Side-chain swaps in a minibinder for a Paenibacillus MarR regulator

A phenylalanine stood out in one helix of the target, an oily aromatic ring set in the sequence between two arginines. The protein that carried it was a MarR family winged helix-turn-helix transcriptional regulator from Paenibacillus, and the binder was a 64-residue miniprotein. Every structure and binding effect described here was computed, and none was measured.

Target sequence: MSTDHKPDMPQINRALIEQIRENSARAVLFHQAIADEYGLNATDHKCLMFLSQGEGEGVTAGQLAELTGLTTGAVTSIIDRLEKAGFARREKDPNDRRKVIVRAIPEQVARIGERFRSIQDNTLKLLSRYSEQELQVILDFLQASNQMSMDEIERIHGKD

Starting binder sequence: NDDDILIYLSYMIQYIFNYINYLIAARAESDDDDDDEEIDKELKEALEDYKFFSEMYEKFKKKQ

Here is the predicted structure of the unmutated complex.
């Protein structure tokens, strides 16, 4: 009643699968460390990007709630955190003193981008170690992998 | 500057995409209906966030 050992998956394939998993886990840990440094969660970052778009007109808390689908109370808490962290500021609308406008502070938002810039620079150095043909293979794999993930996401959504 | 905003957005997109992949893997390994429901809810929210940051990235890119 014993079964023979079946051939294992090629070692390079097993190594690739492991590194794909580790790369995803490292990315999550990296972004969590950045979030901890600024004291902001993912929803805070979403609201900050809403505040950063446009020509700096700012929005009311009610407008931000509508744009995000959050309650006004949740948005108020987010604005409090952004203000305490120095990324946003409440201002009175000069045309209607009863109206409070929230604006992102562009220089402070840019500091978050600068934090990621060193990783972008290091990525470019890493890419320079490969030939154009090798980079094309890597690009093809990443594009196919991203599409595979999006197909699985759609399958999960279709099942409800 | 504008490049800093695009870099910020691209890393938020990357983070959310990686989190979605983690949730898909967790969903495939789950055998508890209560855990499945929580994962599906988080997956829906993460997918909405992914769409948001991707659309925002395109808006900033077009305005450059």

Each trial was made on the best design so far, called the incumbent, and compared with it. The starting binder had no reliable placement on the target.

Trial 1. The swap E29D shortened an acidic side chain in the binder's first helix, where the glutamate had no known partner. For binding to the target, it was predicted to be neutral. The binder still lacked a dependable position, so the contacts offered no explanation, and the swap was dropped.

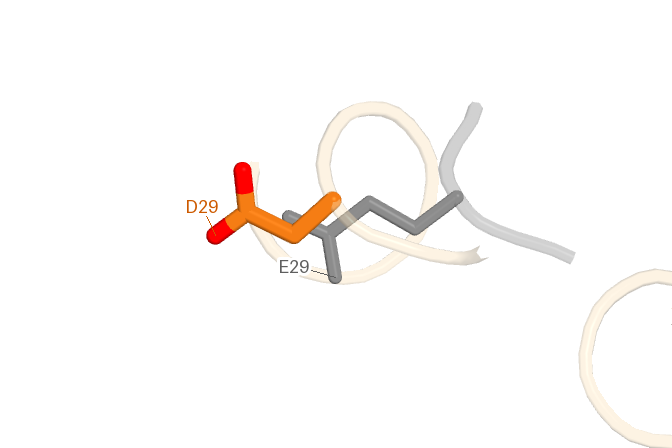
E29D, with no target residue near enough to draw; close-ups show the old side chain in gray, the new one in orange and target residues in blue. In every panel, a dashed line is a polar contact in that particular model; a bond that most other predictions lack is treated as absent in the text.

Trial 2. I24M replaced a branched isoleucine in the first helix, also without assignable contacts, with a flexible methionine. Set against the incumbent, the variant's predicted binding was judged equivalent. The methionine lay against target E152 and I156, but this apparently added too little, and the starting design stayed.

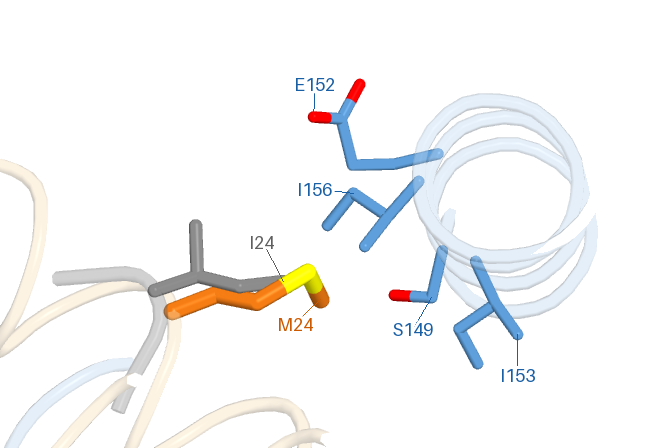
I24M with target S149, E152, I153 and I156.

Trial 3. D40E lengthened an acidic residue in the binder's second helix, whose partners were likewise unknown. Following this swap, the binder was expected to bind about as tightly as the incumbent. Its placement remained uncertain, leaving no contacts to interpret, and D40 was retained.

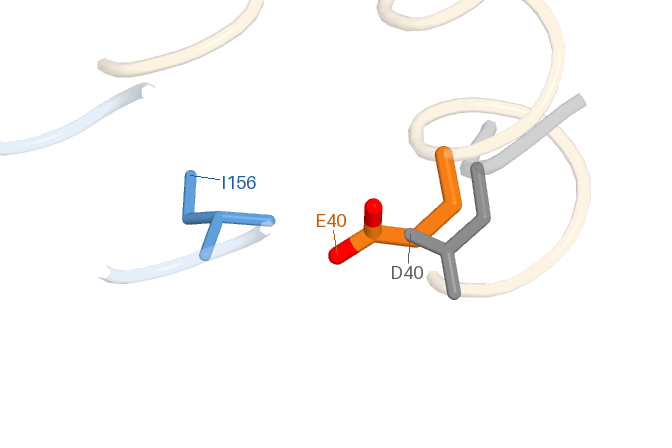
D40E with target I156.

Trial 4. Y8R put a positively charged arginine in place of an aromatic residue in the first helix, for which no contacts could yet be assigned. The computed effect on binding was neutral, and the swap was discarded. With neither design settled on the target, the tie said little about the chemistry this position needed.

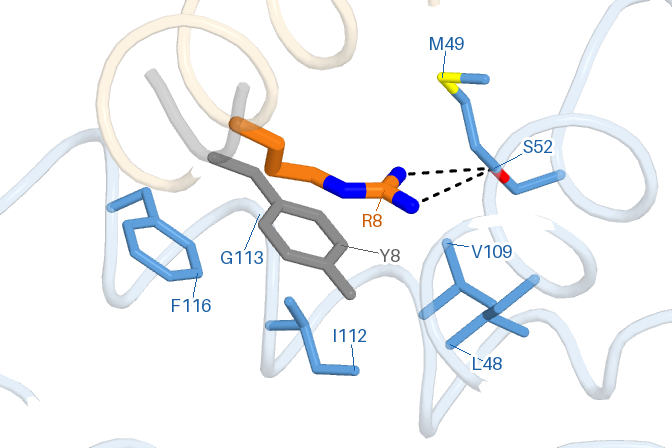
Y8R with target L48, M49, S52, V109, I112, G113 and F116.

Trial 5. D4L and I24L were made together, placing leucines far apart along the first helix. Neither old residue had established contacts. The variant's modelled binding was judged better, and it became the incumbent. Binder L4 rested against target A110, G113 and E114, while L24 met target S149, E152 and I153. Small alanine and glycine residues leave a helix surface open to a nonpolar side chain, and removing the aspartate may have avoided repulsion from E114. L24 may have secured the other end of the helix. Neither leucine was tested alone, so the credit belonged to the pair.

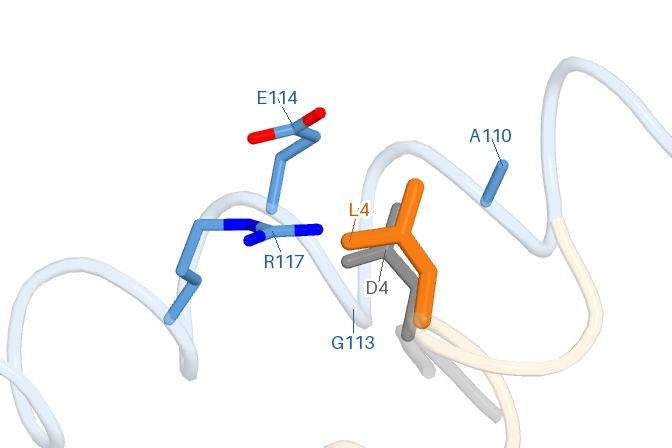
D4L with target A110, G113, E114 and R117.

Trial 6. Y8H exchanged tyrosine for a smaller, more polar ring. Binder Y8 had hydrogen-bonded to target H45 and nestled among H45, L48, M49, V109, I112 and F116, the phenylalanine between the arginines. After the swap, the binder was predicted to hold the target about as tightly as before. Histidine kept the hydrogen bond and most neighbours but no longer reached L48 or V109. Elsewhere, binder M12 met target A42 and binder Q14 hydrogen-bonded to target H31, while binder L47 left target M150. These gains and losses may have balanced, and Y8 stayed.

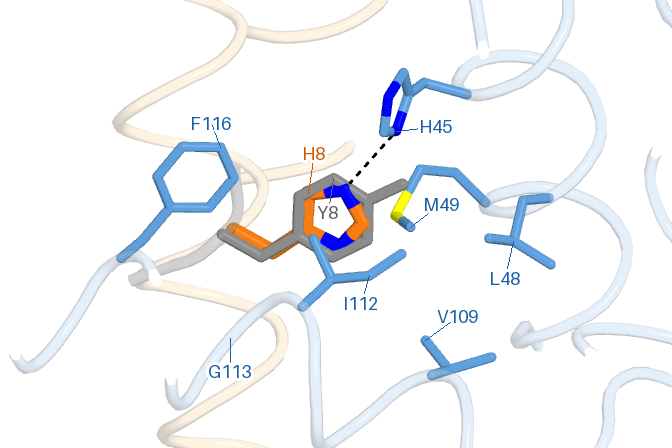
Y8H with target H45, L48, M49, V109, I112 and F116.

Trial 7. K63Y introduced an aromatic ring near the end of the second helix, where the lysine had hydrogen-bonded to the backbone of target loop residue G54. For binding, the swap was computed to be neutral and was not adopted. Tyrosine found no lasting partner, which suggested that the lost hydrogen bond had contributed little.

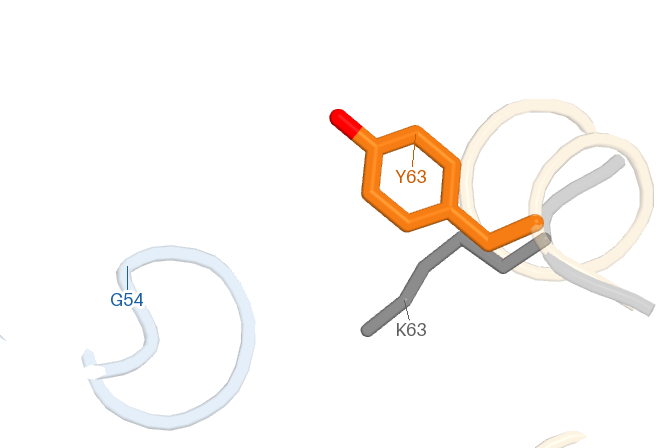
K63Y with target G54.

Trial 8. Y15I replaced a first-helix tyrosine, which had leaned on target H31, with a compact branched side chain. Compared with the incumbent, the variant was judged better in predicted binding, and I15 was carried forward. Isoleucine touched the same histidine, and binder L47 lost its contact with target M150, so the contacts did not explain the gain. A side chain smaller than tyrosine may simply have fitted more easily.

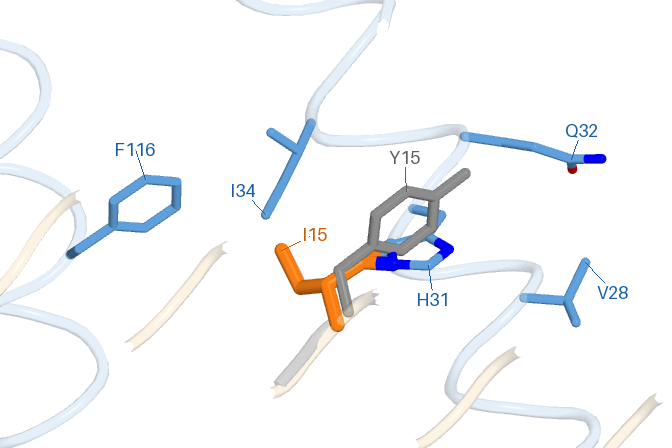
Y15I with target V28, H31, Q32, I34 and F116.

Trial 9. Y11G removed the side chain one helical turn earlier, where tyrosine had pressed against target F116 and I119. Following the swap, the binder was expected to bind more tightly, and it became the incumbent. Glycine only grazed F116, but binder I15 now reached that ring, while binder F17 lost target M150. Glycine usually costs a helix stability, so the likely benefit was space: the tyrosine may have kept its neighbours from settling against the target.

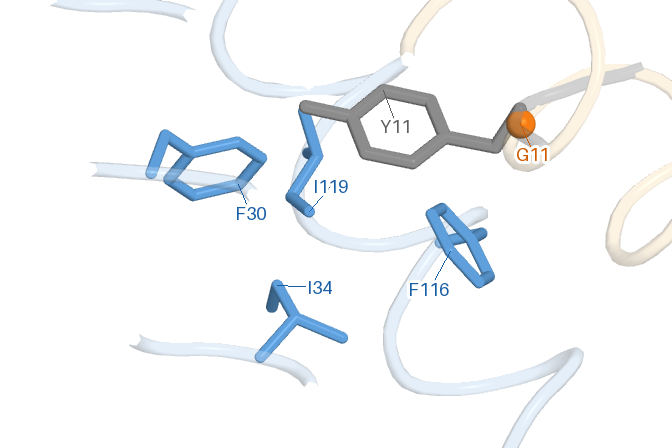
Y11G with target F30, I34, F116 and I119.

Trial 10. A28N added a polar amide late in the first helix, where alanine had made no persistent target contact. Its predicted effect on binding was neutral. Asparagine found no partner either, as expected for a position outside the interface, and A28 was kept.

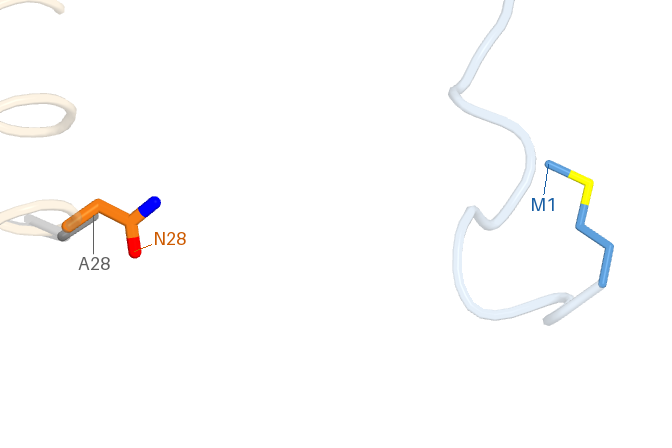
A28N with target M1.

Trial 11. I7F enlarged a first-helix residue that had lain against target F116 and R117. The variant's computed binding was judged equivalent to the incumbent's. The new ring touched target G113, R117 and Q120 but not F116, and binder M12 also lost F116. The extra bulk seemed to trade one set of contacts for another, and I7 remained.

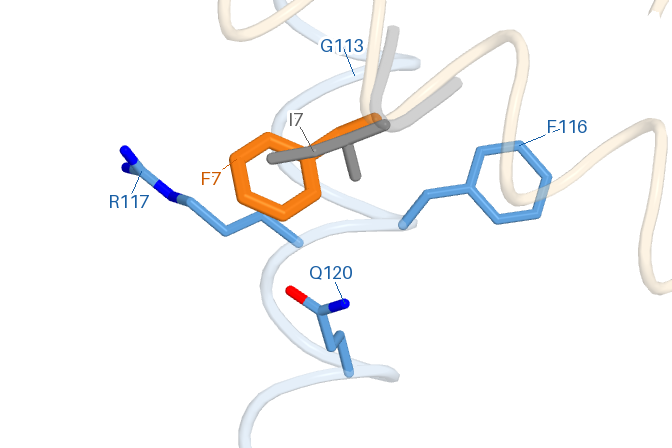
I7F with target G113, F116, R117 and Q120.

Trial 12. K59Y placed a tyrosine in the second helix, where lysine had only brushed target Q53. With this swap, the binder was predicted to bind more tightly, and it took over as the incumbent. Y59 lay against Q53 and hydrogen-bonded to the backbone of target G54, while binder I5 gained contact with target M49. A rigid ring with a hydroxyl probably suited this polar loop by offering both a flat surface and a hydrogen bond. The same swap at position 63 had made no steady contact, so placement appeared to matter as much as chemistry.

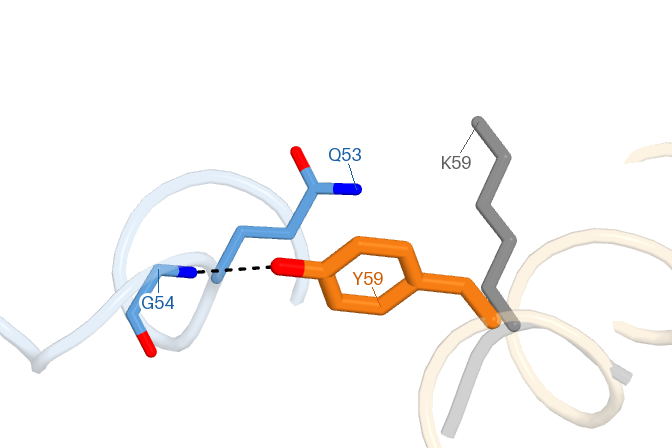
K59Y with target Q53 and G54.

Trial 13. E29D was tried again, now in a design where the glutamate made glancing contact with target R21. For binding, it was modelled as neutral. The shorter aspartate had no steady partner, implying that the opposite charges had not formed an important pair. E29 stayed.

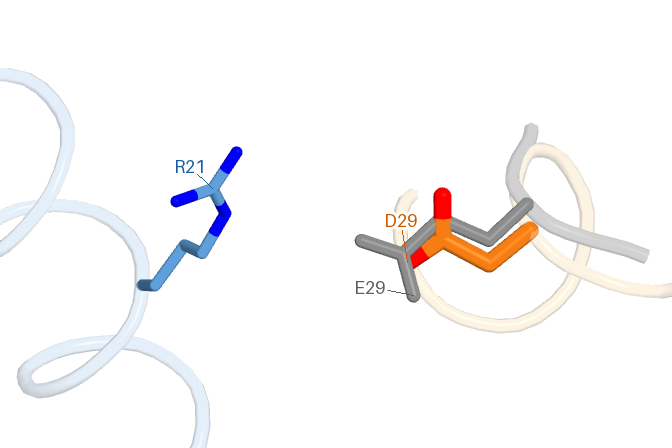
E29D with target R21.

Trial 14. M56A cut back a second-helix methionine that had reached target M49, F50 and Q53. Against the incumbent, the variant's predicted binding was judged worse, and it was rejected. Alanine held none of those contacts. Binder Y8 also lost target L48 and binder I15 lost target I34, although binder D3 gained a salt bridge to target R117. The long nonpolar side chain had probably covered the oily M49 and F50 surface and helped seat the whole binder, a loss that the new charge pair did not appear to offset.

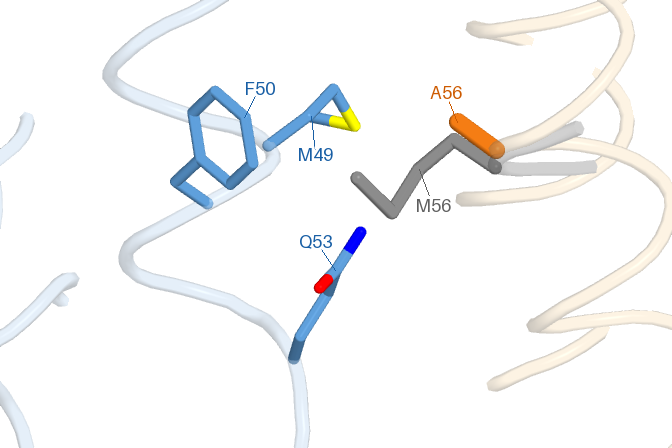
M56A with target M49, F50 and Q53.

Trial 15. I15H put a polar ring where isoleucine had come to touch target H31, I34 and F116. Following the swap, the binder was expected to bind as tightly as the incumbent, so I15 was retained. Histidine kept F116 and met target F30 in place of H31 and I34. Both residues were smaller than the original tyrosine, which hinted that size mattered more here than polarity, though tyrosine had been tested only while Y11 was still present.

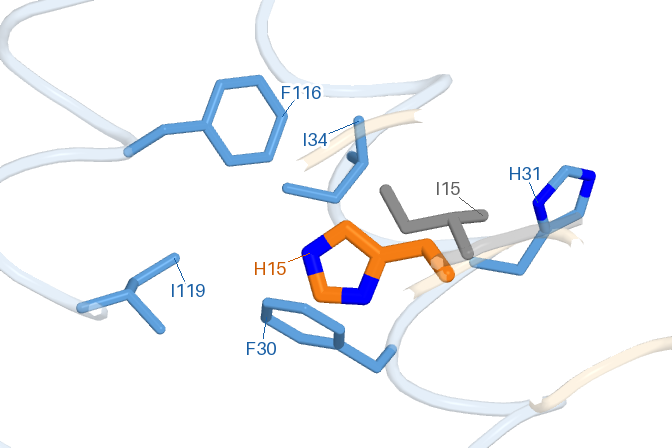
I15H with target F30, H31, I34, F116 and I119.

Trial 16. K63L substituted a nonpolar leucine for the lysine that hydrogen-bonded to the target G54 backbone. The predicted effect on binding was neutral, and K63 stayed. Leucine made no lasting contact, while binder Y19 picked up target V28. Together with K63Y, this suggested that the lysine's hydrogen bond was dispensable.

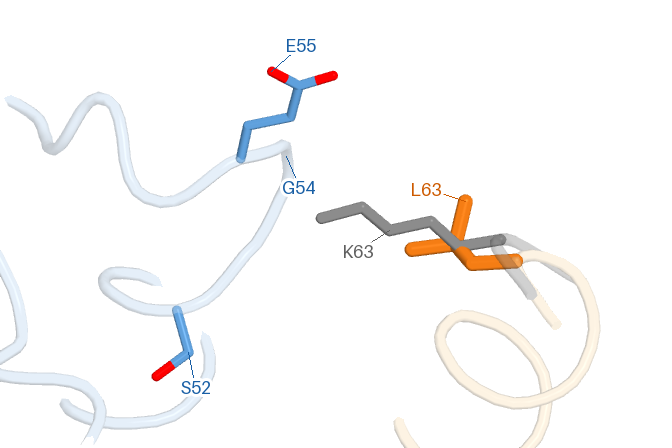
K63L with target S52, G54 and E55.

The best design overall came from trial 12 and carried D4L, Y11G, Y15I, I24L and K59Y. Its predicted binding was far better than that of the start, and its interface was modelled with confidence.

Final binder sequence: NDDLILIYLSGMIQIIFNYINYLLAARAESDDDDDDEEIDKELKEALEDYKFFSEMYEYFKKKQ

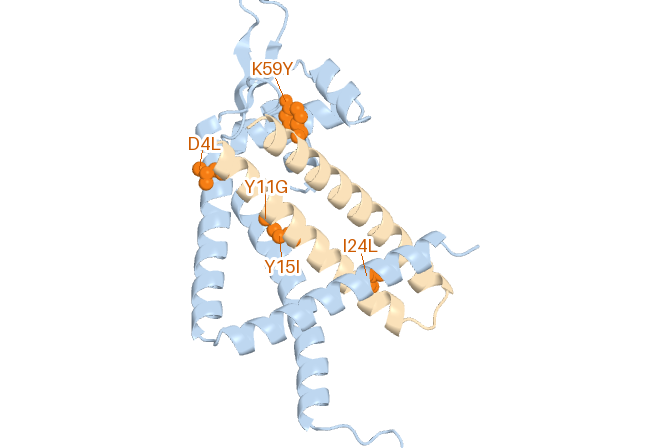
The final complex, with the target in pale blue, the binder in pale orange and side chains that differ from the start as orange spheres.

The predictions favored a largely nonpolar face spread over both binder helices. Along the first, L4 covered target A110 and G113, and L24 met target S149 and I153, with these leucines supported only as a pair. Between them, binder I7, Y8, M12 and I15 gathered around target F116. Position 8 accepted either ring tested that could hydrogen-bond to target H45. The predictions preferred glycine to tyrosine at 11 and a medium-sized side chain at 15.

On the second helix, they favored a long nonpolar residue at 56 over target M49 and F50, and tyrosine at 59 against the Q53 and G54 loop. Binder F52 and F53 added packing around target K46, binder D49 formed a salt bridge with that lysine, and binder N21 hydrogen-bonded to target S149, though none of these positions was varied. Swaps at 28, 29 and 63 brought no predicted gain, nor did extra bulk at 7. What the predictions argued against was crowding positions 11 and 15 with tyrosines and trimming position 56 to alanine.